# A nanobody against a nicotinate-nucleotide adenylyltransferase

The surface covered by this nanobody belongs to a probable nicotinate-nucleotide adenylyltransferase from Chloroflexota. It comprises largely nonpolar strands, bordering loops rich in polar groups, and a helix that mixes charged and hydrophobic side chains. The binder's CDR3 reaches the strands and loops, while CDR2 lies against the helix.

Target sequence: MERLGILGGTFDPPHIGHLWLAEAACQQLKLDRVLFLPAGQPPHKQDHIISPARHRLEMTRLAVSNNERFAVDDQDVMRPPPHYTLTLLNLLHQRFPEALFWLLIGSDSLQDLPTWYQPGEILTLARFGVLPRSGIPVDWVSLTQALPRVESAVDFVKAPTIELSATEMRLWLKSGWSLRYLVPQAVLEYIAVHGLYQE

Starting binder: QVQLQESGGGLVQAGGSLRLSCAASERSISGAAVGWYRQAPGKEREFVATITSSRLTDYADSVKGRFTISRDNAKNTVYLQMNSLKPEDTAVYYCAAFDDRFANDKTYWGQGTQVTVSS

Modelled complex:
């Protein structure tokens, strides 16, 4: 039975924070693989210049290319709206019917879980690998009142956090600053060749 | 959840100044990037300015040199100082906080404040 981590995100660009979270979760939760799923269409991100999905997919593939436990999945990019996590999990279970899933999220996203589409059904389909975020303690009282089984479905990733912002990095590139050591070299070369983040 | 409230809008003559405030409540936004956007009647919402948690800033070309974004993390507030206002600056101004330090990006929007610049 394969243990699969699911790491969603815009990945614009992917960076060492994403890679470290996936690596730490993979080791501590004994995952066989982590699937990186670039987001299809986050509606609020369209008010910023979001790189086209083809670029975000390729940058993510380049970022993980040297790790055989990491893969990129295009299901979120290819599927029609609405982009509910529940419907994504159903599609992933069809592709991996014998897999166990860990949704890899921050503690702030865990606190918001009751607002997701059908969060009780999500708990029947996946566990959560949770990275504690600085300054955001989990309110277990409110969370378990809304979702009684949630605490048993959560596994914490006990690792140093890397607090990097893709928005800040894009501004660094626009300002002519180097992202060397923050973004994998192959991704930086891709950015340069395609003129990304020049606006 | 983060709640954002804009204030400081109003009517001003061309060449005048306004200072917009975006106050956050319920959670600190000190770690988030915050931006200002505006939407004129019949137009799409457009970017105005952004400031990161490390205080890097960016501006739309149409406002460079006239607008200044700043943040006061102790007051959990971001400001937009708008000088040398023009009639084309007339719009509803929205602030947004972006917490994208992790793969699960989150965006919070305010309700907007009207700025009207008379000629």

All structures and binding changes here are computed predictions, not measurements. Residues are numbered sequentially along each chain, without an antibody numbering scheme. Each step alters the current lead, the best design so far.

## The strands and the charged helix

Once Ala103→Lys is introduced into CDR3, the predicted interaction weakens sharply. The alanine rests against target Leu7, on a strand, whereas the lysine variant cannot be placed reliably. A long, charged side chain is probably hard to accommodate in such nonpolar surroundings.

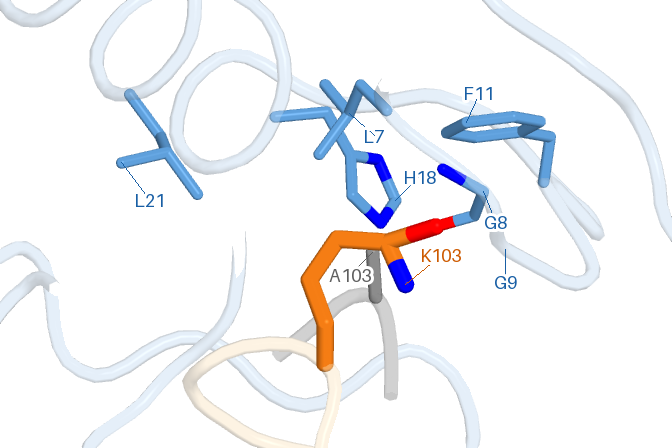
Ala103→Lys near target Leu7, His18 and Leu21, with the old side chain gray, the new one orange and target residues blue. The close-ups each come from a single predicted structure, whose polar contacts are dashed; a bond that most other predictions lack is treated as absent in the text.

With Asp58→Ser in CDR2, predicted affinity falls far below that of the current lead. The aspartate lies against target Leu171 and Lys174 on the helix and forms a salt bridge with the lysine. No dependable binding geometry emerges for the variant, plausibly because short, neutral serine cannot supply that charge pairing.

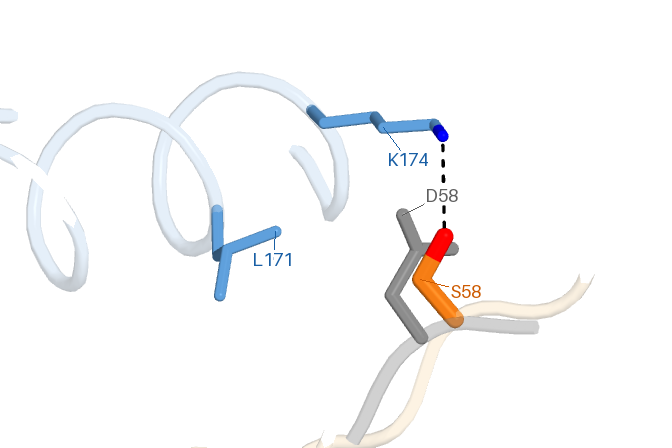
Asp58→Ser beside target Leu171 and Lys174.

The Ser54→Lys variant, also in CDR2, is predicted to bind more weakly than the current lead. Serine hydrogen-bonds to target Glu168. Lysine offers a complementary charge but only grazes the glutamate, and a new backbone hydrogen bond from binder Ser53 to Glu168 apparently does not compensate. Opposite charges still need suitable geometry to pair.

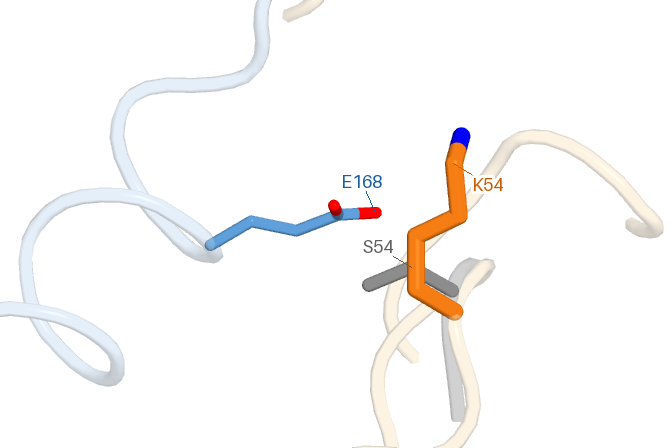
Ser54→Lys beside target Glu168.

Relative to the current lead, Asp58→Gln weakens the modelled association. Glutamine preserves the packing against target Leu171 and Lys174, and adds hydrogen bonds to target Ser175 and the Leu171 backbone. The salt bridge is gone, however, which suggests that neutral hydrogen bonds are a poor substitute for charge here.

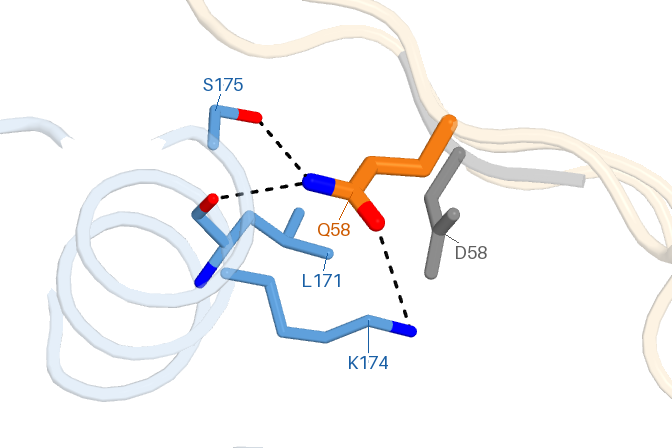
Asp58→Gln with target Leu171, Lys174 and Ser175.

## CDR3 at the start of the helix

Once Ser54→Asn and Asp100→Leu are introduced together, the computed interaction weakens greatly, and the binder's placement becomes uncertain. Binder Asp100 had formed a salt bridge with target Lys45 and hydrogen bonds with target Ser165 and Thr167, including the latter's backbone. A carboxylate suits the exposed amides at the start of a helix, and leucine cannot imitate it. The bond from binder Ser54 to target Glu168 is also at stake, so neither change can be blamed alone.

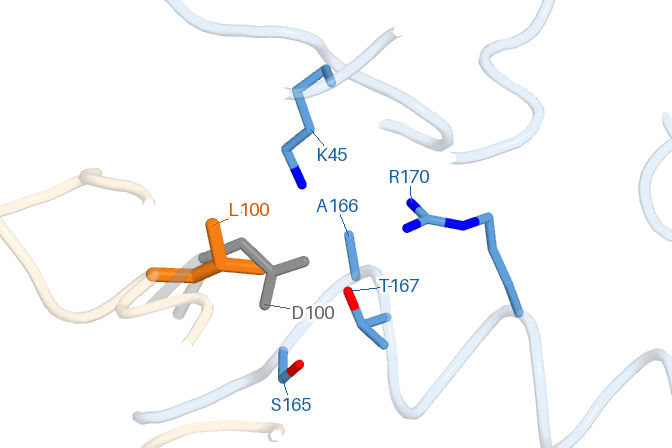
Asp100→Leu, laid onto the earlier design's pose, with target Lys45, Ser165, Ala166 and Thr167.

With Phe98→Arg and Asp100→Tyr in CDR3, predicted affinity drops steeply. Binder Phe98 has no consistent target contact in the current lead, while Asp100 makes the polar network just described. The variant yields no trustworthy arrangement. Replacing the compact carboxylate with a bulky ring is a plausible cause, although the added arginine may contribute. The starting design remains the current lead.

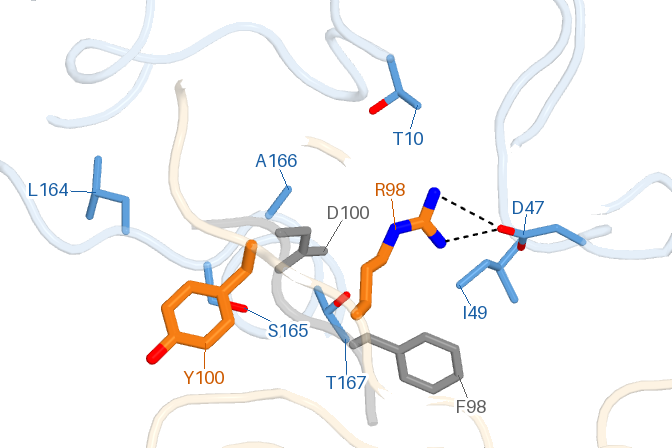
Phe98→Arg and Asp100→Tyr with target Thr10, Asp47, Ser165 and Thr167.

## The CDR3 tip and its flanking contacts

The variant combining Ala33→Pro in CDR1 with Phe102→Pro in CDR3 is predicted to be a stronger binder, and both changes are carried forward. Binder Pro33 touches target Thr167, as alanine did. Position 102 leaves target Gly106 and Leu131 to settle against His15, Gly17 and His18, with a backbone hydrogen bond to target Arg133. Binder Arg27 and Arg101 gain salt bridges to target Asp108, while binder Asp99 and Asp100 lose theirs. Proline restricts the backbone and may favor a fitting loop shape, but the two contributions cannot be separated.

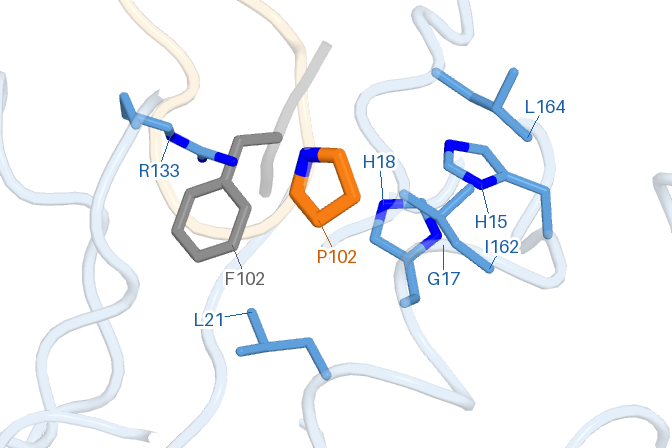
Phe102→Pro with target His15, Gly17, His18 and Arg133.

Relative to the new lead, Arg101→Tyr leaves the predicted association about the same and is not retained. Arginine pairs with target Asp108 and Glu163 but sits near the like charge of Arg133. Tyrosine instead lies against target Leu21, Gly106, Leu131 and Arg133 and hydrogen-bonds to the Pro132 backbone. These gains may offset the lost salt bridges and the reduced contacts of binder Pro102.

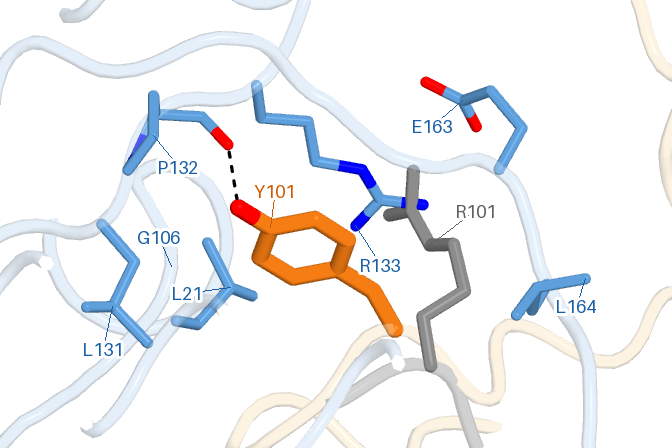
Arg101→Tyr among target Leu21, Leu131, Pro132, Arg133 and Glu163.

Once Asp58→Pro is introduced into CDR2, the modelled interaction weakens. Proline still touches target Leu171 but gives up both the packing and the salt bridge with Lys174. As with serine and glutamine, the missing negative charge is a likely cost.

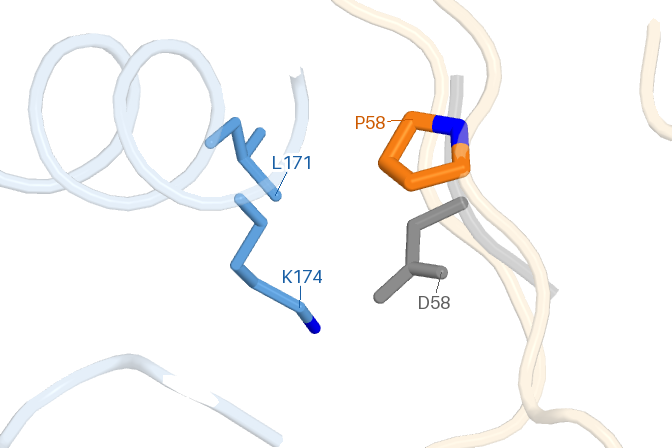
Asp58→Pro beside target Leu171 and Lys174.

With Pro102→Ser and Asn104→Glu in CDR3, expected affinity decreases. Serine contacts target Arg133 but abandons His15, Gly17 and His18. Glutamate trades the asparagine's hydrogen bonds to target Asp108 and Arg133 for one to Ser109 and contact with target Ile105. A looser loop, or an extra acid near target Asp108, could account for the decline.

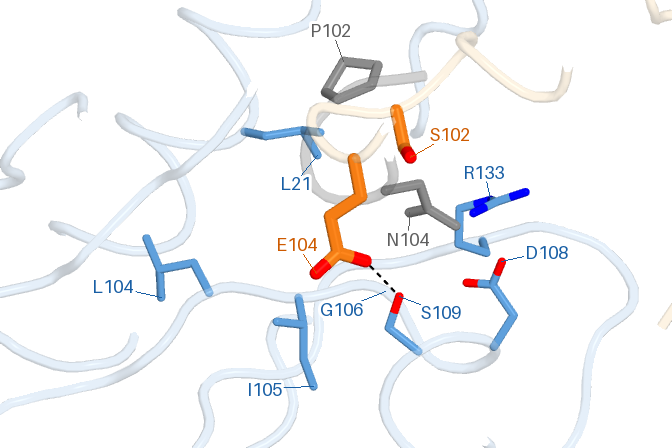
Pro102→Ser and Asn104→Glu with target Ile105, Asp108, Ser109 and Arg133.

## Nonpolar contacts along CDR3

The Phe98→Ile variant is a stronger predicted binder and becomes the current lead. The phenylalanine by now rests against target His44, whereas isoleucine merely brushes target Thr167. These local contacts do not explain the gain. The effect may be indirect, since binder Asp100 acquires a hydrogen bond to the backbone of target Ala166 and binder Arg27 reaches target Ile136.

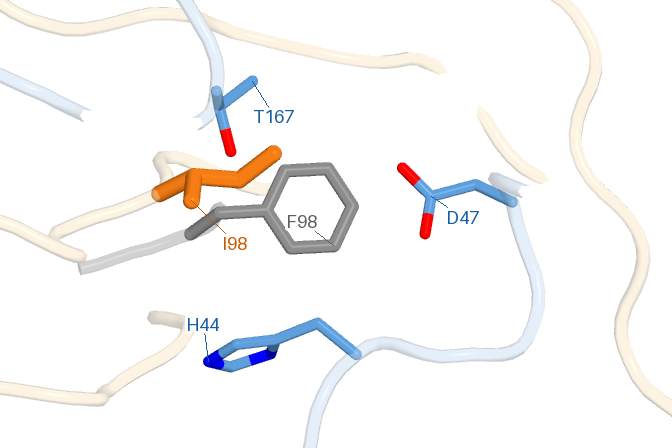
Phe98→Ile with target His44, Asp47 and Thr167.

Relative to that lead, Ala103→Val strengthens the computed association and is kept. Alanine touches target Ile105 and shares a backbone hydrogen bond with target Gly106. Valine lacks that bond but fits against target Leu7, Ile105 and Leu131. Its small, branched hydrocarbon seems to fill space on the strands that does not suit lysine. Binder Asp99 also regains its salt bridge with target Arg133, and binder Arg101 gains hydrogen bonds to target Arg133 and Ser134.

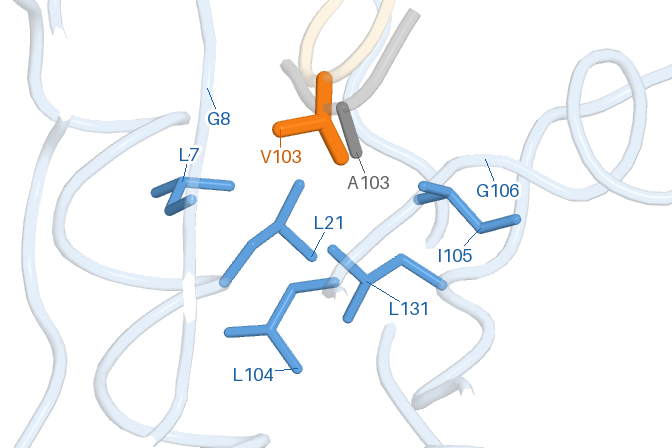
Ala103→Val with target Leu7, Ile105, Gly106 and Leu131.

## The bordering loops and helices

Once Arg101→Tyr is introduced into this lead, the predicted interaction weakens. Arginine now hydrogen-bonds to target Arg133 and Ser134 and pairs with Glu163; tyrosine keeps only packing against Glu163. Binder Pro102 and Val103 also lose touch with target Ile162 and Leu7, respectively. The same change was neutral earlier, probably because the ring then found nonpolar contacts that it lacks here.

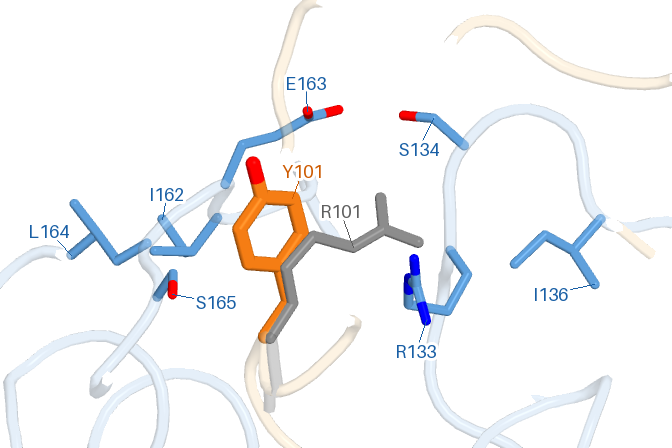
Arg101→Tyr with target Arg133, Ser134, Ile162 and Glu163.

With Thr52→Val in CDR2, predicted affinity roughly matches that of the current lead, which stays in place. Exchanging a hydroxyl for a methyl preserves contact with target Glu168 but not Leu171, and binder Ser53 loses its hydrogen bonds to Glu168. Gains elsewhere, including a salt bridge from binder Asp100 to target Arg170, may balance these losses.

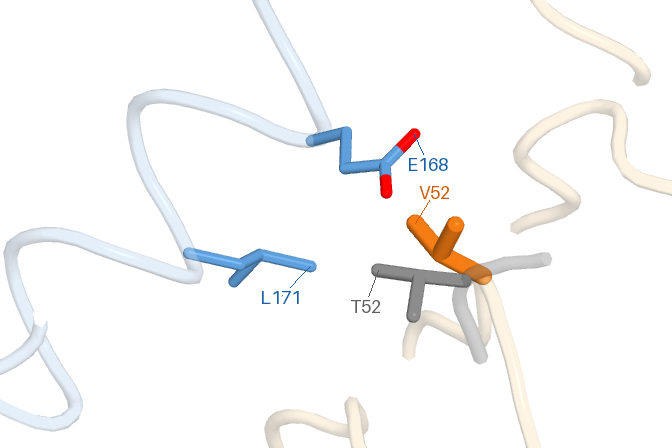
Thr52→Val beside target Glu168 and Leu171.

The variant carrying Asp58→Thr in CDR2 and Lys106→Asn in CDR3 is predicted to bind far more weakly. The original residues form salt bridges with target Lys174 and Asp112, respectively, and their neutral replacements scarcely reach the target. The result agrees with the other changes at binder position 58, though it does not isolate the value of Lys106.

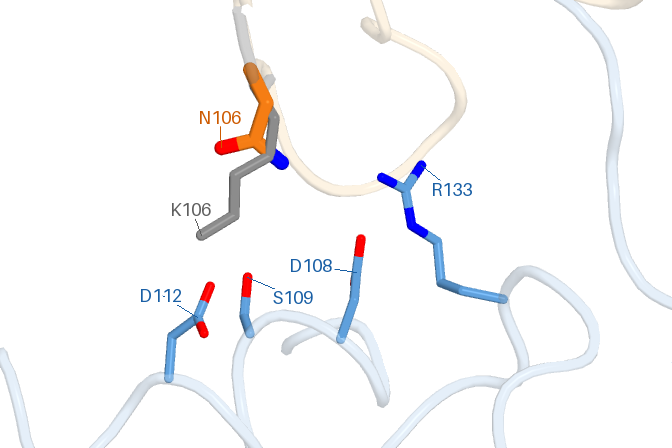
Lys106→Asn with target Asp108, Ser109, Asp112 and Arg133.

Relative to the current lead, Pro33→Ala with Pro102→Leu greatly weakens the modelled association. Binder Pro33 lies against target Thr167 and Glu168, while alanine only skims Thr167. Leucine keeps contact with target Gly17 and Leu21, adds Leu131 and makes backbone hydrogen bonds to His18 and Leu164, but loses the proline's packing against His15, His18 and Ile162. Binder Arg101 also loses hydrogen bonds to target Arg133 and Ser134. Reduced backbone restraint in either loop may outweigh the new contacts.

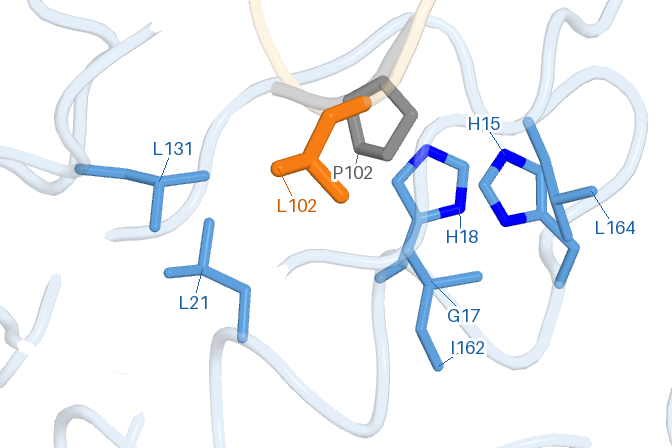
Pro102→Leu among target His15, Gly17, His18, Leu21, Leu131 and Ile162.

Once Asp99→Lys is introduced into CDR3, the predicted interaction weakens severely. Aspartate pairs with target Arg133 despite lying near the like charge of target Asp108. Lysine pairs with Asp108 instead and hydrogen-bonds to target Ser109, but the binder shifts, and its Pro33, Ser53 and Asp100 lose contacts along the helix. Relieving a local repulsion appears to come at the expense of the wider fit.

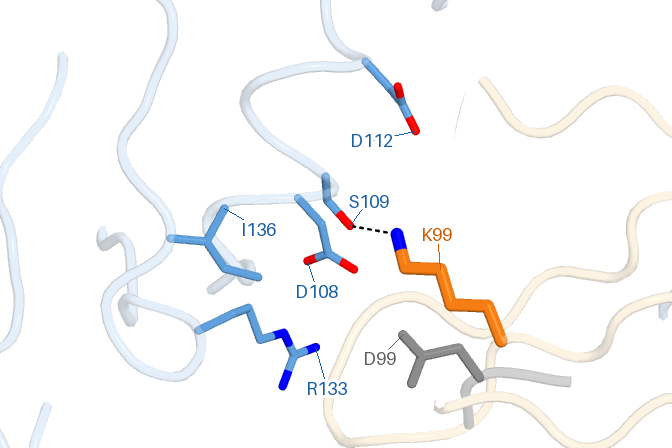
Asp99→Lys with target Asp108, Ser109, Asp112 and Arg133.

## The interface as a whole

The best design carries Ala33→Pro, Phe98→Ile, Phe102→Pro and Ala103→Val. It is predicted to bind far better than the starting nanobody, with a confidently modelled interface.

Final binder: QVQLQESGGGLVQAGGSLRLSCAASERSISGAPVGWYRQAPGKEREFVATITSSRLTDYADSVKGRFTISRDNAKNTVYLQMNSLKPEDTAVYYCAAIDDRPVNDKTYWGQGTQVTVSS

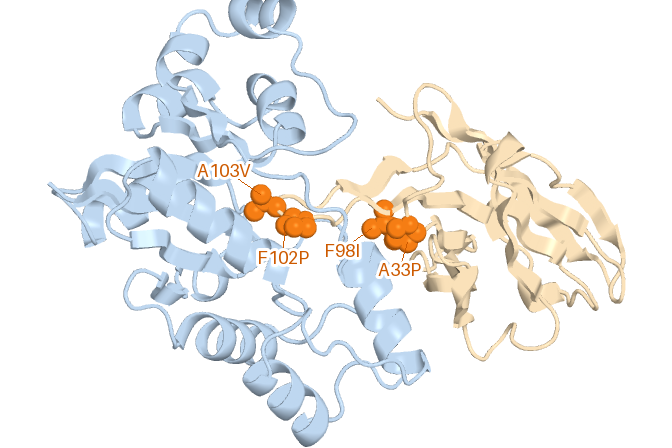
The whole final complex, with the target pale blue, the binder pale orange and the side chains that differ from the start as orange spheres.

The predictions favor a compact, nonpolar CDR3 tip, with binder Val103 against target Leu7, Ile105 and Leu131, and binder Pro102 against target Gly17, His18 and Leu21. Prolines at binder positions 33 and 102 are supported as a pair, and isoleucine is preferred to phenylalanine at 98.

Around this center, they favor well-placed charges. Binder Asp58 pairs with target Lys174, Asp99 with target Arg133, and Arg101 with target Glu163. Binder Asp100 at the start of the helix and Lys106 opposite target Asp112 also appear worth keeping, although the evidence comes only from combined changes. Binder position 52 tolerates either threonine or valine.

The predictions disfavor neutral replacements for binder Asp58, lysine at 54, 99 or 103, and tyrosine at 101 once the arginine's hydrogen bonds are established.